Q: The target is the Activator of Hsp90 ATPase homologue 1/2-like C-terminal domain-containing protein from Halobacillus.

Target sequence: MSDHPKKFTMTRTFHAPRDILYEAWTESEHLHHWWAPREDAVEVKEQDLTRKGGDYQYKESDNQGRPVWGKFNYRELEGPEKLTYVHSYLNEKGKLTRGPYHDYWPMEVVNTVTFSEEDGVTTVHFKGEPIYVTEEEREAFEQSQDQLKQGFNGAFDQLEEYIESIKRRK

Starting binder, the first template: SSSSSSSSKKKFKKIKKILAKIYIKLREKYLKLAEKNPEAADDFDFNPSDLNEYPFEDTEESVEKQILFLIKFFLIVLKLAQ

Structure prediction before any mutation:
Amino acid sequence: MSDHPKKFTMTRTFHAPRDILYEAWTESEHLHHWWAPREDAVEVKEQDLTRKGGDYQYKESDNQGRPVWGKFNYRELEGPEKLTYVHSYLNEKGKLTRGPYHDYWPMEVVNTVTFSEEDGVTTVHFKGEPIYVTEEEREAFEQSQDQLKQGFNGAFDQLEEYIESIKRRK
Amino acid sequence: SSSSSSSSKKKFKKIKKILAKIYIKLREKYLKLAEKNPEAADDFDFNPSDLNEYPFEDTEESVEKQILFLIKFFLIVLKLAQ
């Protein structure tokens, strides 16, 4: 049995400068277009995503239309090259809860995103590492790699569409 | 100063691993108690995820803040268990 939880990694390229990709993760206005819809957003408190300790709270719907709340708690902001945040699920009162997708899904995951740009094309390196995990939560994370890839590919497809929409307005 | 930071960083990293184990146990107890009595849990102005507002650096300041957080968390778990 491993004493260290597996990490999830994904690499994807976008045809845009890296400061635009960095802002897509760190500006709530952008997050509302690709991560979670604005119309259902919980009252977003303190929204200074550009400094340590800020957070972004969101509400989305699962595939059965039931609400799912979560947040990004920003830790390390080294724009435009790198950011680190903790992703967690919340109940409707804004308190830590287990997400609805798996009985032992890790409640807190540190995500590290780095951006490297060459000739107007940005490569995004995404890494998710569960923290504060029990043995059951570690196993669930390790067994869900394909589901994670599928979910993040969908999110990154939405991001790509959003990025292209921004470029057309210029 | 950073001159002794390598030895101190190793010490604080070890302490933070211990604190993480304590957090996991408190979080598990808290969630079970809150499930049994959600109204009592909701009355506290407290969220276990607030631990994530503290820096990840392996420093004395980070360790001290996490210890204070865990003491508060422990007291809340005790009150819910009553």

A: All structures and outcomes here are computed predictions, not measurements.

Q: Does L51F/N52S/F56L compromise predicted binding relative to the template?

A: No, it roughly matches it. In the binder's third helix, Phe51 rests against target Tyr132 as leucine did. Ser52 keeps the hydrogen bonds to target Arg75 and Glu108, trading contact with Val86 for Tyr132. In the following loop, Leu56 only grazes Arg75, where phenylalanine lay against it. The template stays.

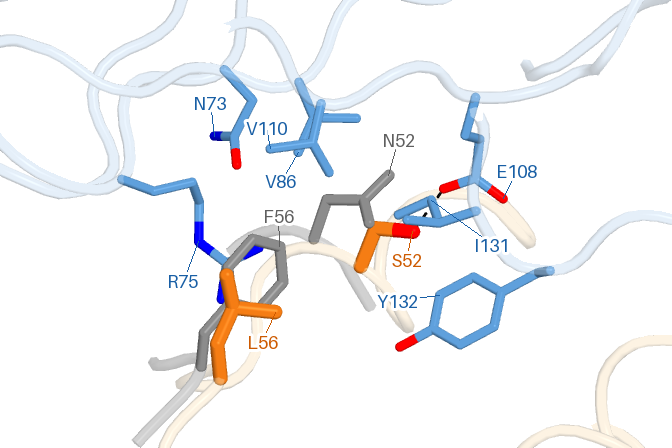
N52S and F56L near target Arg75, Val86 and Glu108, with old side chains gray, new ones orange and target residues blue. Only one of the repeated predictions is pictured each time, with dashes for its possible hydrogen bonds; the text counts only contacts that most of the models share.

Q: Is R27Y/Y30E predicted to be better, worse or a tie?

A: Far worse, with no reliable pose. Arg27, in the binder's first helix, lies against target Leu96, Met107 and Tyr132, hydrogen-bonds to the Tyr132 backbone, and forms salt bridges with Glu108 and Glu137. Tyrosine cannot supply that charge. Binder Tyr30 has no steady contact, so losing arginine is the likelier cause.

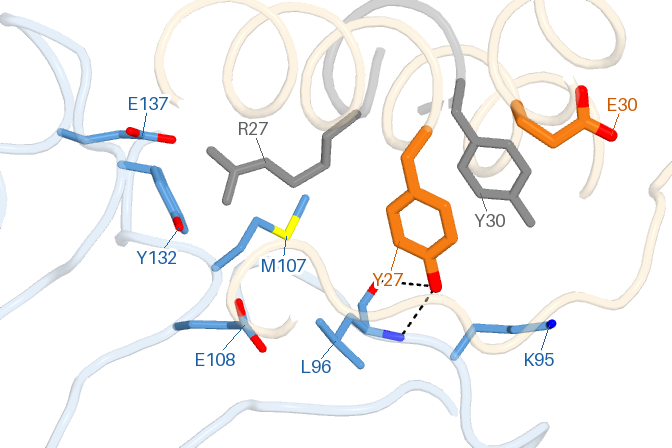
R27Y and Y30E beside target Leu96, Met107, Glu108, Tyr132 and Glu137.

Q: Which way does predicted binding move with S49D/L51F/N52S?

A: Sharply downward, and the pose is uncertain. The latter two mutations were tolerated in round one, which casts suspicion on Asp49. The third-helix serine it replaces hydrogen-bonds to target Lys71 and touches Leu96. A carboxylate may fit poorly beside that leucine and the acidic Glu108.

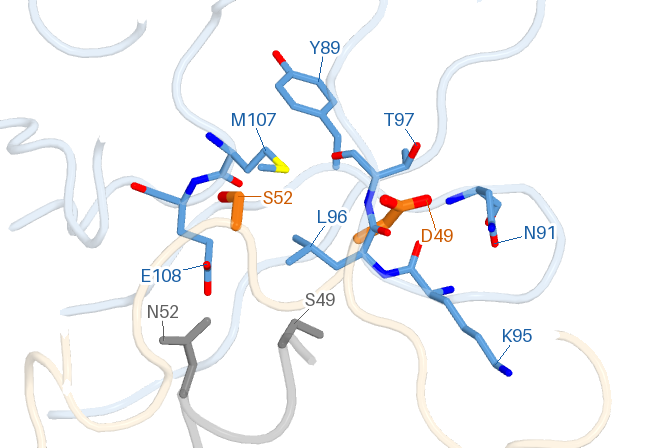
N52S and S49D laid onto the template's pose, near target Lys95, Leu96 and Glu108.

Q: Would D42W/S49Q/P55Y be expected to bind more weakly than the template, or more strongly?

A: Probably neither. Gln49, long and neutral, keeps serine's contacts and adds target Ser88 and Glu108. Second-helix Trp42 and third-helix Tyr55 replace residues that hardly reached the target, settling against its Lys93 and its Ile131 and Tyr132, respectively. However, binder Asn47 loses target Gly94 and Lys95, perhaps offsetting the gains. The template stays.

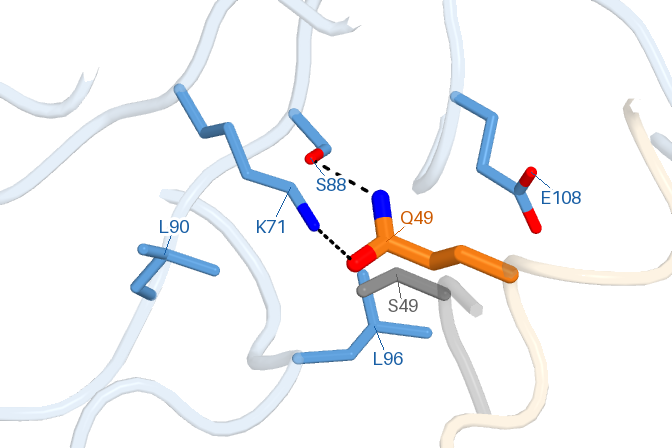
S49Q among target Lys71, Ser88, Leu96 and Glu108.

Q: Does I24Y/R27N/N47D impair predicted binding?

A: Yes, severely, leaving no dependable pose. Asparagine lacks the reach and charge of binder Arg27. First-helix Ile24, which sits against target Tyr132, becomes bulkier, while loop residue Asn47, which hydrogen-bonds to the target backbone at Gly94 and Leu96, becomes acidic. Any of these could contribute.

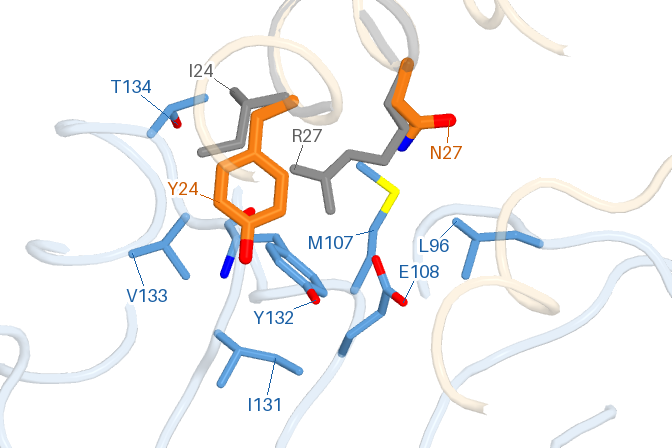
R27N and I24Y laid onto the template's pose, near target Met107, Glu108 and Tyr132.

Q: Does E28D/Y54W/E57D weaken modelled binding relative to the template?

A: No, it is about level, so the template stays. First-helix Glu28 only brushed target Thr134, whereas Asp28 pairs with Arg98 but nears the like-charged Glu137. Third-helix Trp54 loses tyrosine's backbone hydrogen bond to target Arg75, and loop position 57 goes from marginal contact to none that lasts. Binder Arg27 also loses its salt bridge to target Glu108, suggesting that pairing is dispensable.

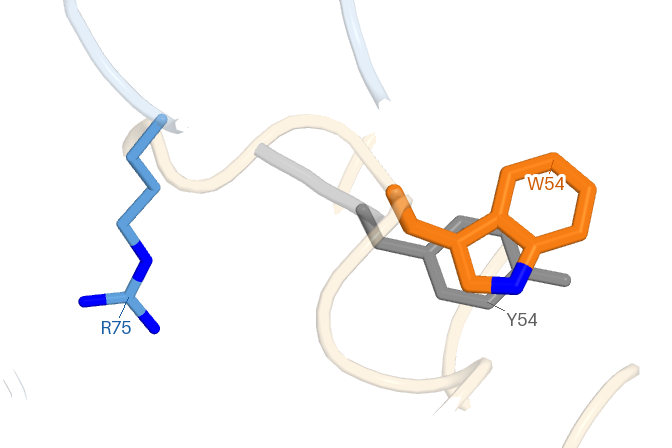
Y54W beside target Arg75.

Q: How would you tag the prediction for I24N/Y54N: better, worse or tie?

A: Much worse, and the pose shifts. Binder Asn24 hydrogen-bonds to the backbone of target Tyr132 but gives up isoleucine's nonpolar packing. Asn54 scarcely reaches target Arg75, and binder Asn52 and Phe56 lose contacts too. Since round six tolerated losing the hydrogen bond at 54, the polar residue at 24 is a plausible culprit, though untested alone.

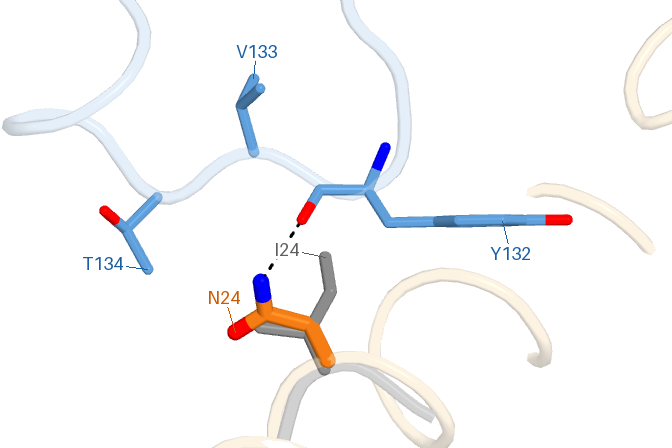
I24N beside target Tyr132, Val133 and Thr134.

Q: For Y23F/F56T, what is the direction of any predicted change in binding?

A: Downward. First-helix Phe23 still meets target Tyr132 but lacks the hydroxyl that bonded to Glu108. The small Thr56 loses phenylalanine's contact with target Arg75. Binder Arg27 and Ser49 also lose their links to target Glu137 and Lys71, so the cost may be spread widely.

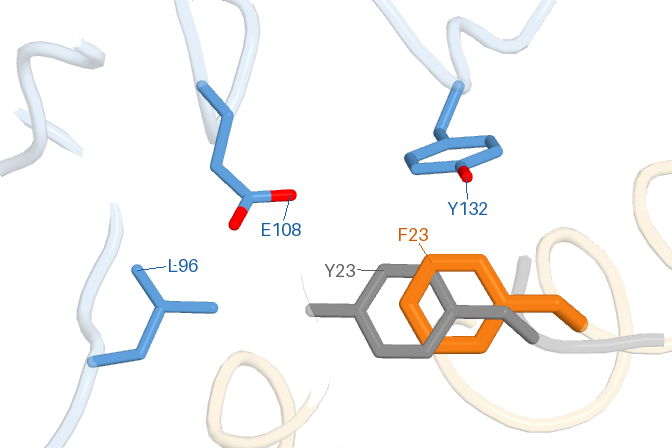
Y23F near target Leu96, Glu108 and Tyr132.

Q: Should Y23K/F46R/F56Y bind more weakly or more strongly than the template?

A: Far more weakly, by prediction. Lys23 turns tyrosine's hydrogen bond with target Glu108 into a salt bridge and still touches Tyr132. But loop residue Arg46 loses phenylalanine's light touch on target Lys95, Tyr56 leaves Arg75, and binder Arg27 and Pro48 come off Leu96. The added charge pairing apparently cannot make up for the lost packing.

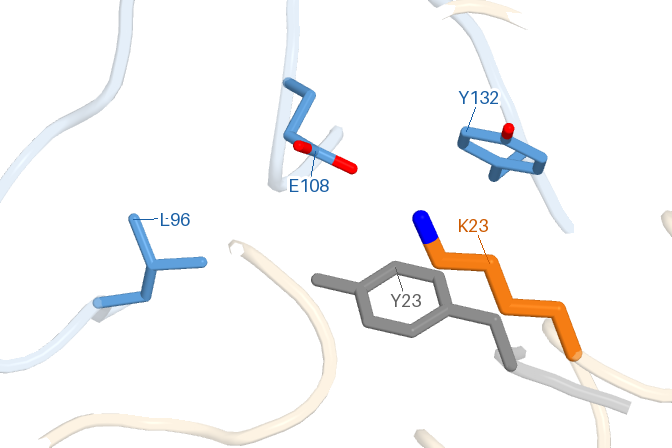
Y23K near target Leu96, Glu108 and Tyr132.

Q: Is E28D/P55L predicted to impair binding?

A: No, it improves binding in the model and becomes the template. Binder Pro55 only skimmed target Arg75, while Leu55 nestles against the nonpolar Ile131, and binder Phe56 gains target Thr84. Asp28 sits near target Glu137, hardly an obvious benefit, and binder Arg27 again loses Glu108. Leucine's packing is the more plausible gain, but the mutations are not separated.

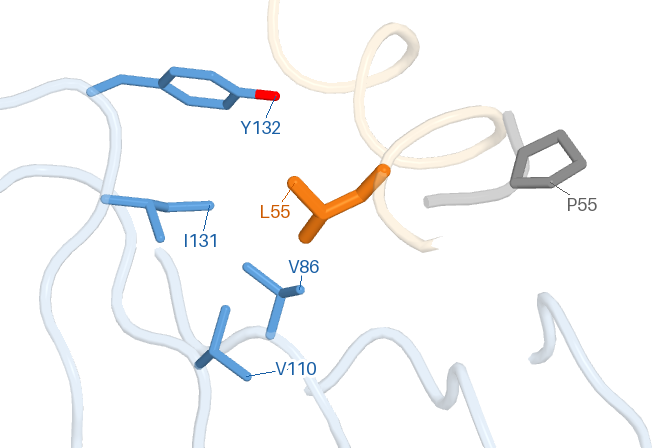
P55L near target Val110, Ile131 and Tyr132, with the old binder laid onto the new pose.

Q: Does R27L/L51V compromise predicted binding relative to this template?

A: Yes, badly. Leu27 keeps the nonpolar contacts with target Leu96 and Met107 but loses the Glu137 salt bridge and the hydrogen bond to the Tyr132 backbone. Val51 still touches Tyr132, as leucine did. This suggests that arginine's charged tip matters as well as its long stem.

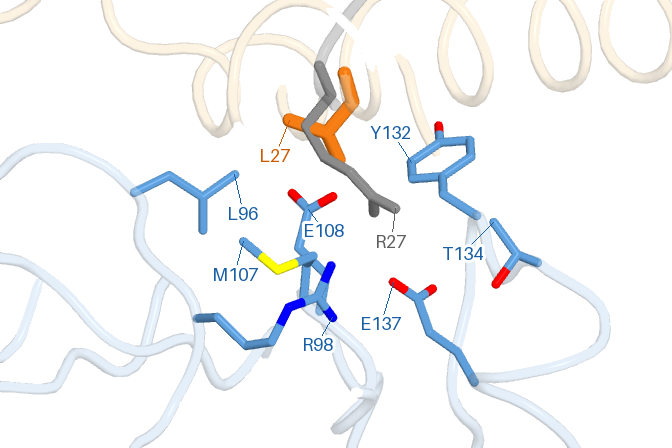
R27L among target Leu96, Met107, Tyr132 and Glu137.

Q: Better, worse or tie: what is the prediction for L51F/N52S/E53Q?

A: Better, and all three mutations carry forward. Phe51 keeps the contact with target Tyr132, now ring against ring. Ser52 largely withdraws from target Val86 and Glu108, while binder Phe56 gains Val86. Third-helix Gln53 keeps the backbone hydrogen bond to target Arg75 but drops glutamate's salt bridge. The smaller serine may let Phe56 settle in, which round one's leucine could have masked, but the contacts do not fully explain the gain.

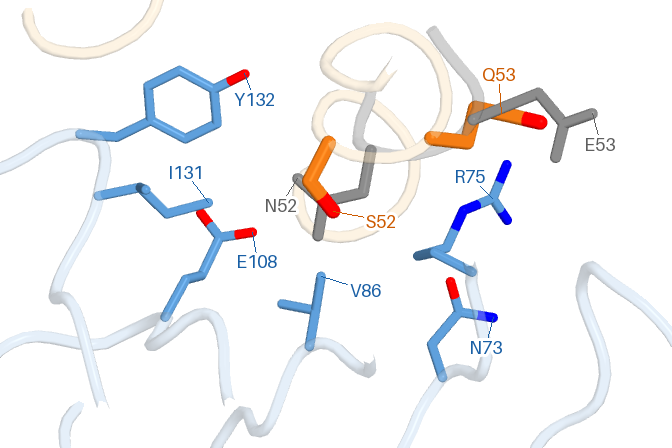
N52S and E53Q near target Arg75, Val86 and Glu108.

Q: In which direction does F46Y/S52M shift modelled binding?

A: Steeply downward. Met52 presses against target Val86, Glu108 and Tyr132, which serine only brushed, and Tyr46 grazes Leu96 instead of Lys95. Meanwhile binder Arg27 loses target Leu96, and Asn47 loses Gly94 and Lys95. Methionine's bulk may lever the binder off that loop, although Tyr46 could also be responsible.

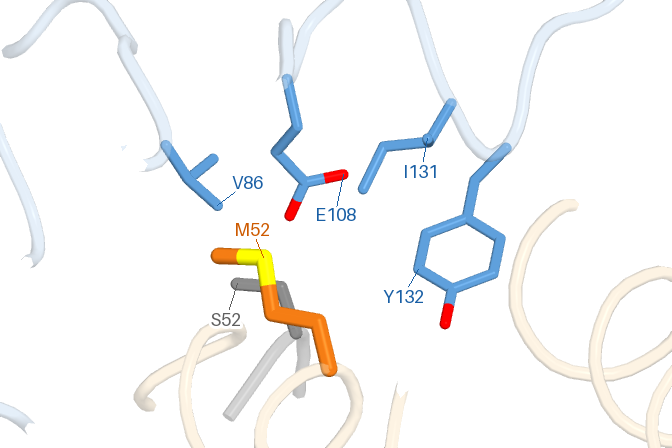
S52M among target Val86, Glu108, Ile131 and Tyr132.

Q: Would R27Y/F51M be expected to bind more weakly or more strongly?

A: Much more weakly, with no trustworthy pose. Tyrosine again removes binder Arg27's charge pairing with target Glu137, and methionine replaces the ring against Tyr132. The resemblance to round two points toward position 27.

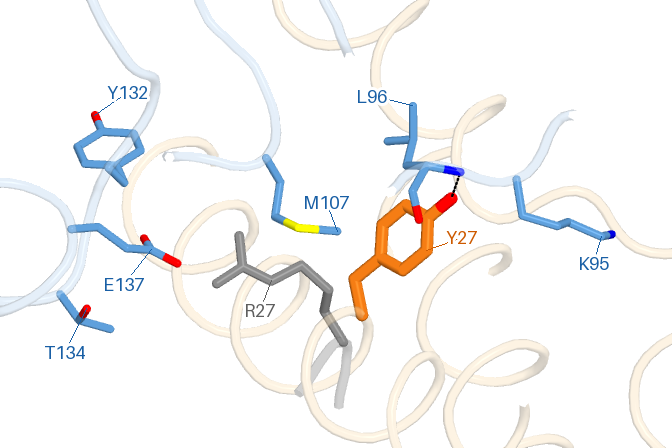
R27Y near target Leu96, Met107, Tyr132 and Glu137.

Q: Does I24M/Y30I/L55F impair binding in the model?

A: Yes, it does. Met24 retains isoleucine's contacts with target Tyr132 and Val133, Phe55 adds Tyr132 to leucine's Ile131, and Ile30 loses tyrosine's faint touch on Lys95. Elsewhere, the backbones of binder Ala41 and Phe44 lose their hydrogen bonds to target Lys95, and Arg27 leaves Leu96. Extra contact around Tyr132 may come at that loop's expense.

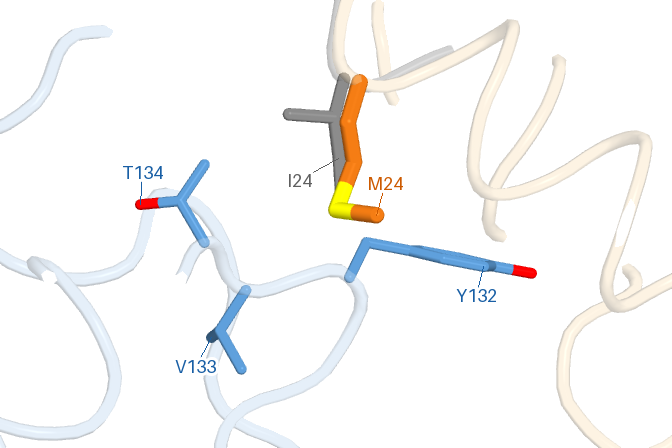
I24M beside target Tyr132, Val133 and Thr134.

Q: Which design is best overall?

A: The round twelve template, carrying E28D/L51F/N52S/E53Q/P55L. It has a confident modelled interface and is predicted to bind far better than the start.

Its sequence: SSSSSSSSKKKFKKIKKILAKIYIKLRDKYLKLAEKNPEAADDFDFNPSDFSQYLFEDTEESVEKQILFLIKFFLIVLKLAQ

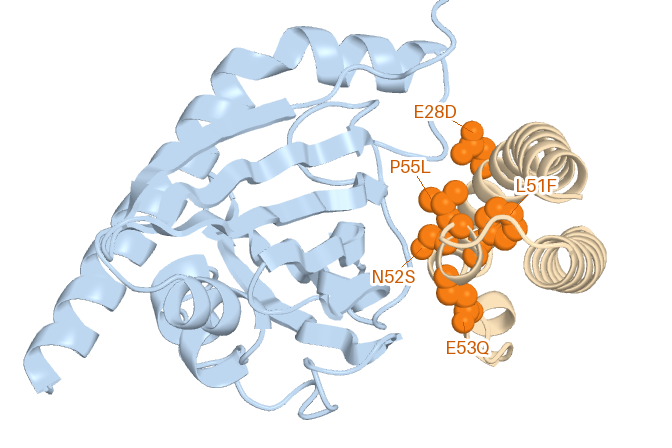
The final complex, with the target pale blue, the binder pale orange and side chains that differ from the start as orange spheres.

Q: What does this target want from a binder?

A: The predictions favor nonpolar packing around target Tyr132, supplied by binder Ala20, Tyr23, Ile24 and Phe51, with Tyr23 also hydrogen-bonding to target Glu108. They favor arginine at binder position 27, lying across target Leu96 and Met107 and pairing with Glu137. Every variant replacing it fares far worse, though each carries other mutations.

They also favor binder Leu55 against target Ile131, a small residue at 52, and Phe56 against target Arg75, Thr84, Val86 and Val110. Binder Ala41, Phe44, Asn47 and Pro48 hold the target loop from Gly94 to Leu96, while a neutral hydrogen-bonding residue at 49 reaches target Lys71.

The likely things to avoid are a small polar residue at binder position 24, an acid at 49, bulk at 52, and new contacts gained by loosening the hold on that target loop.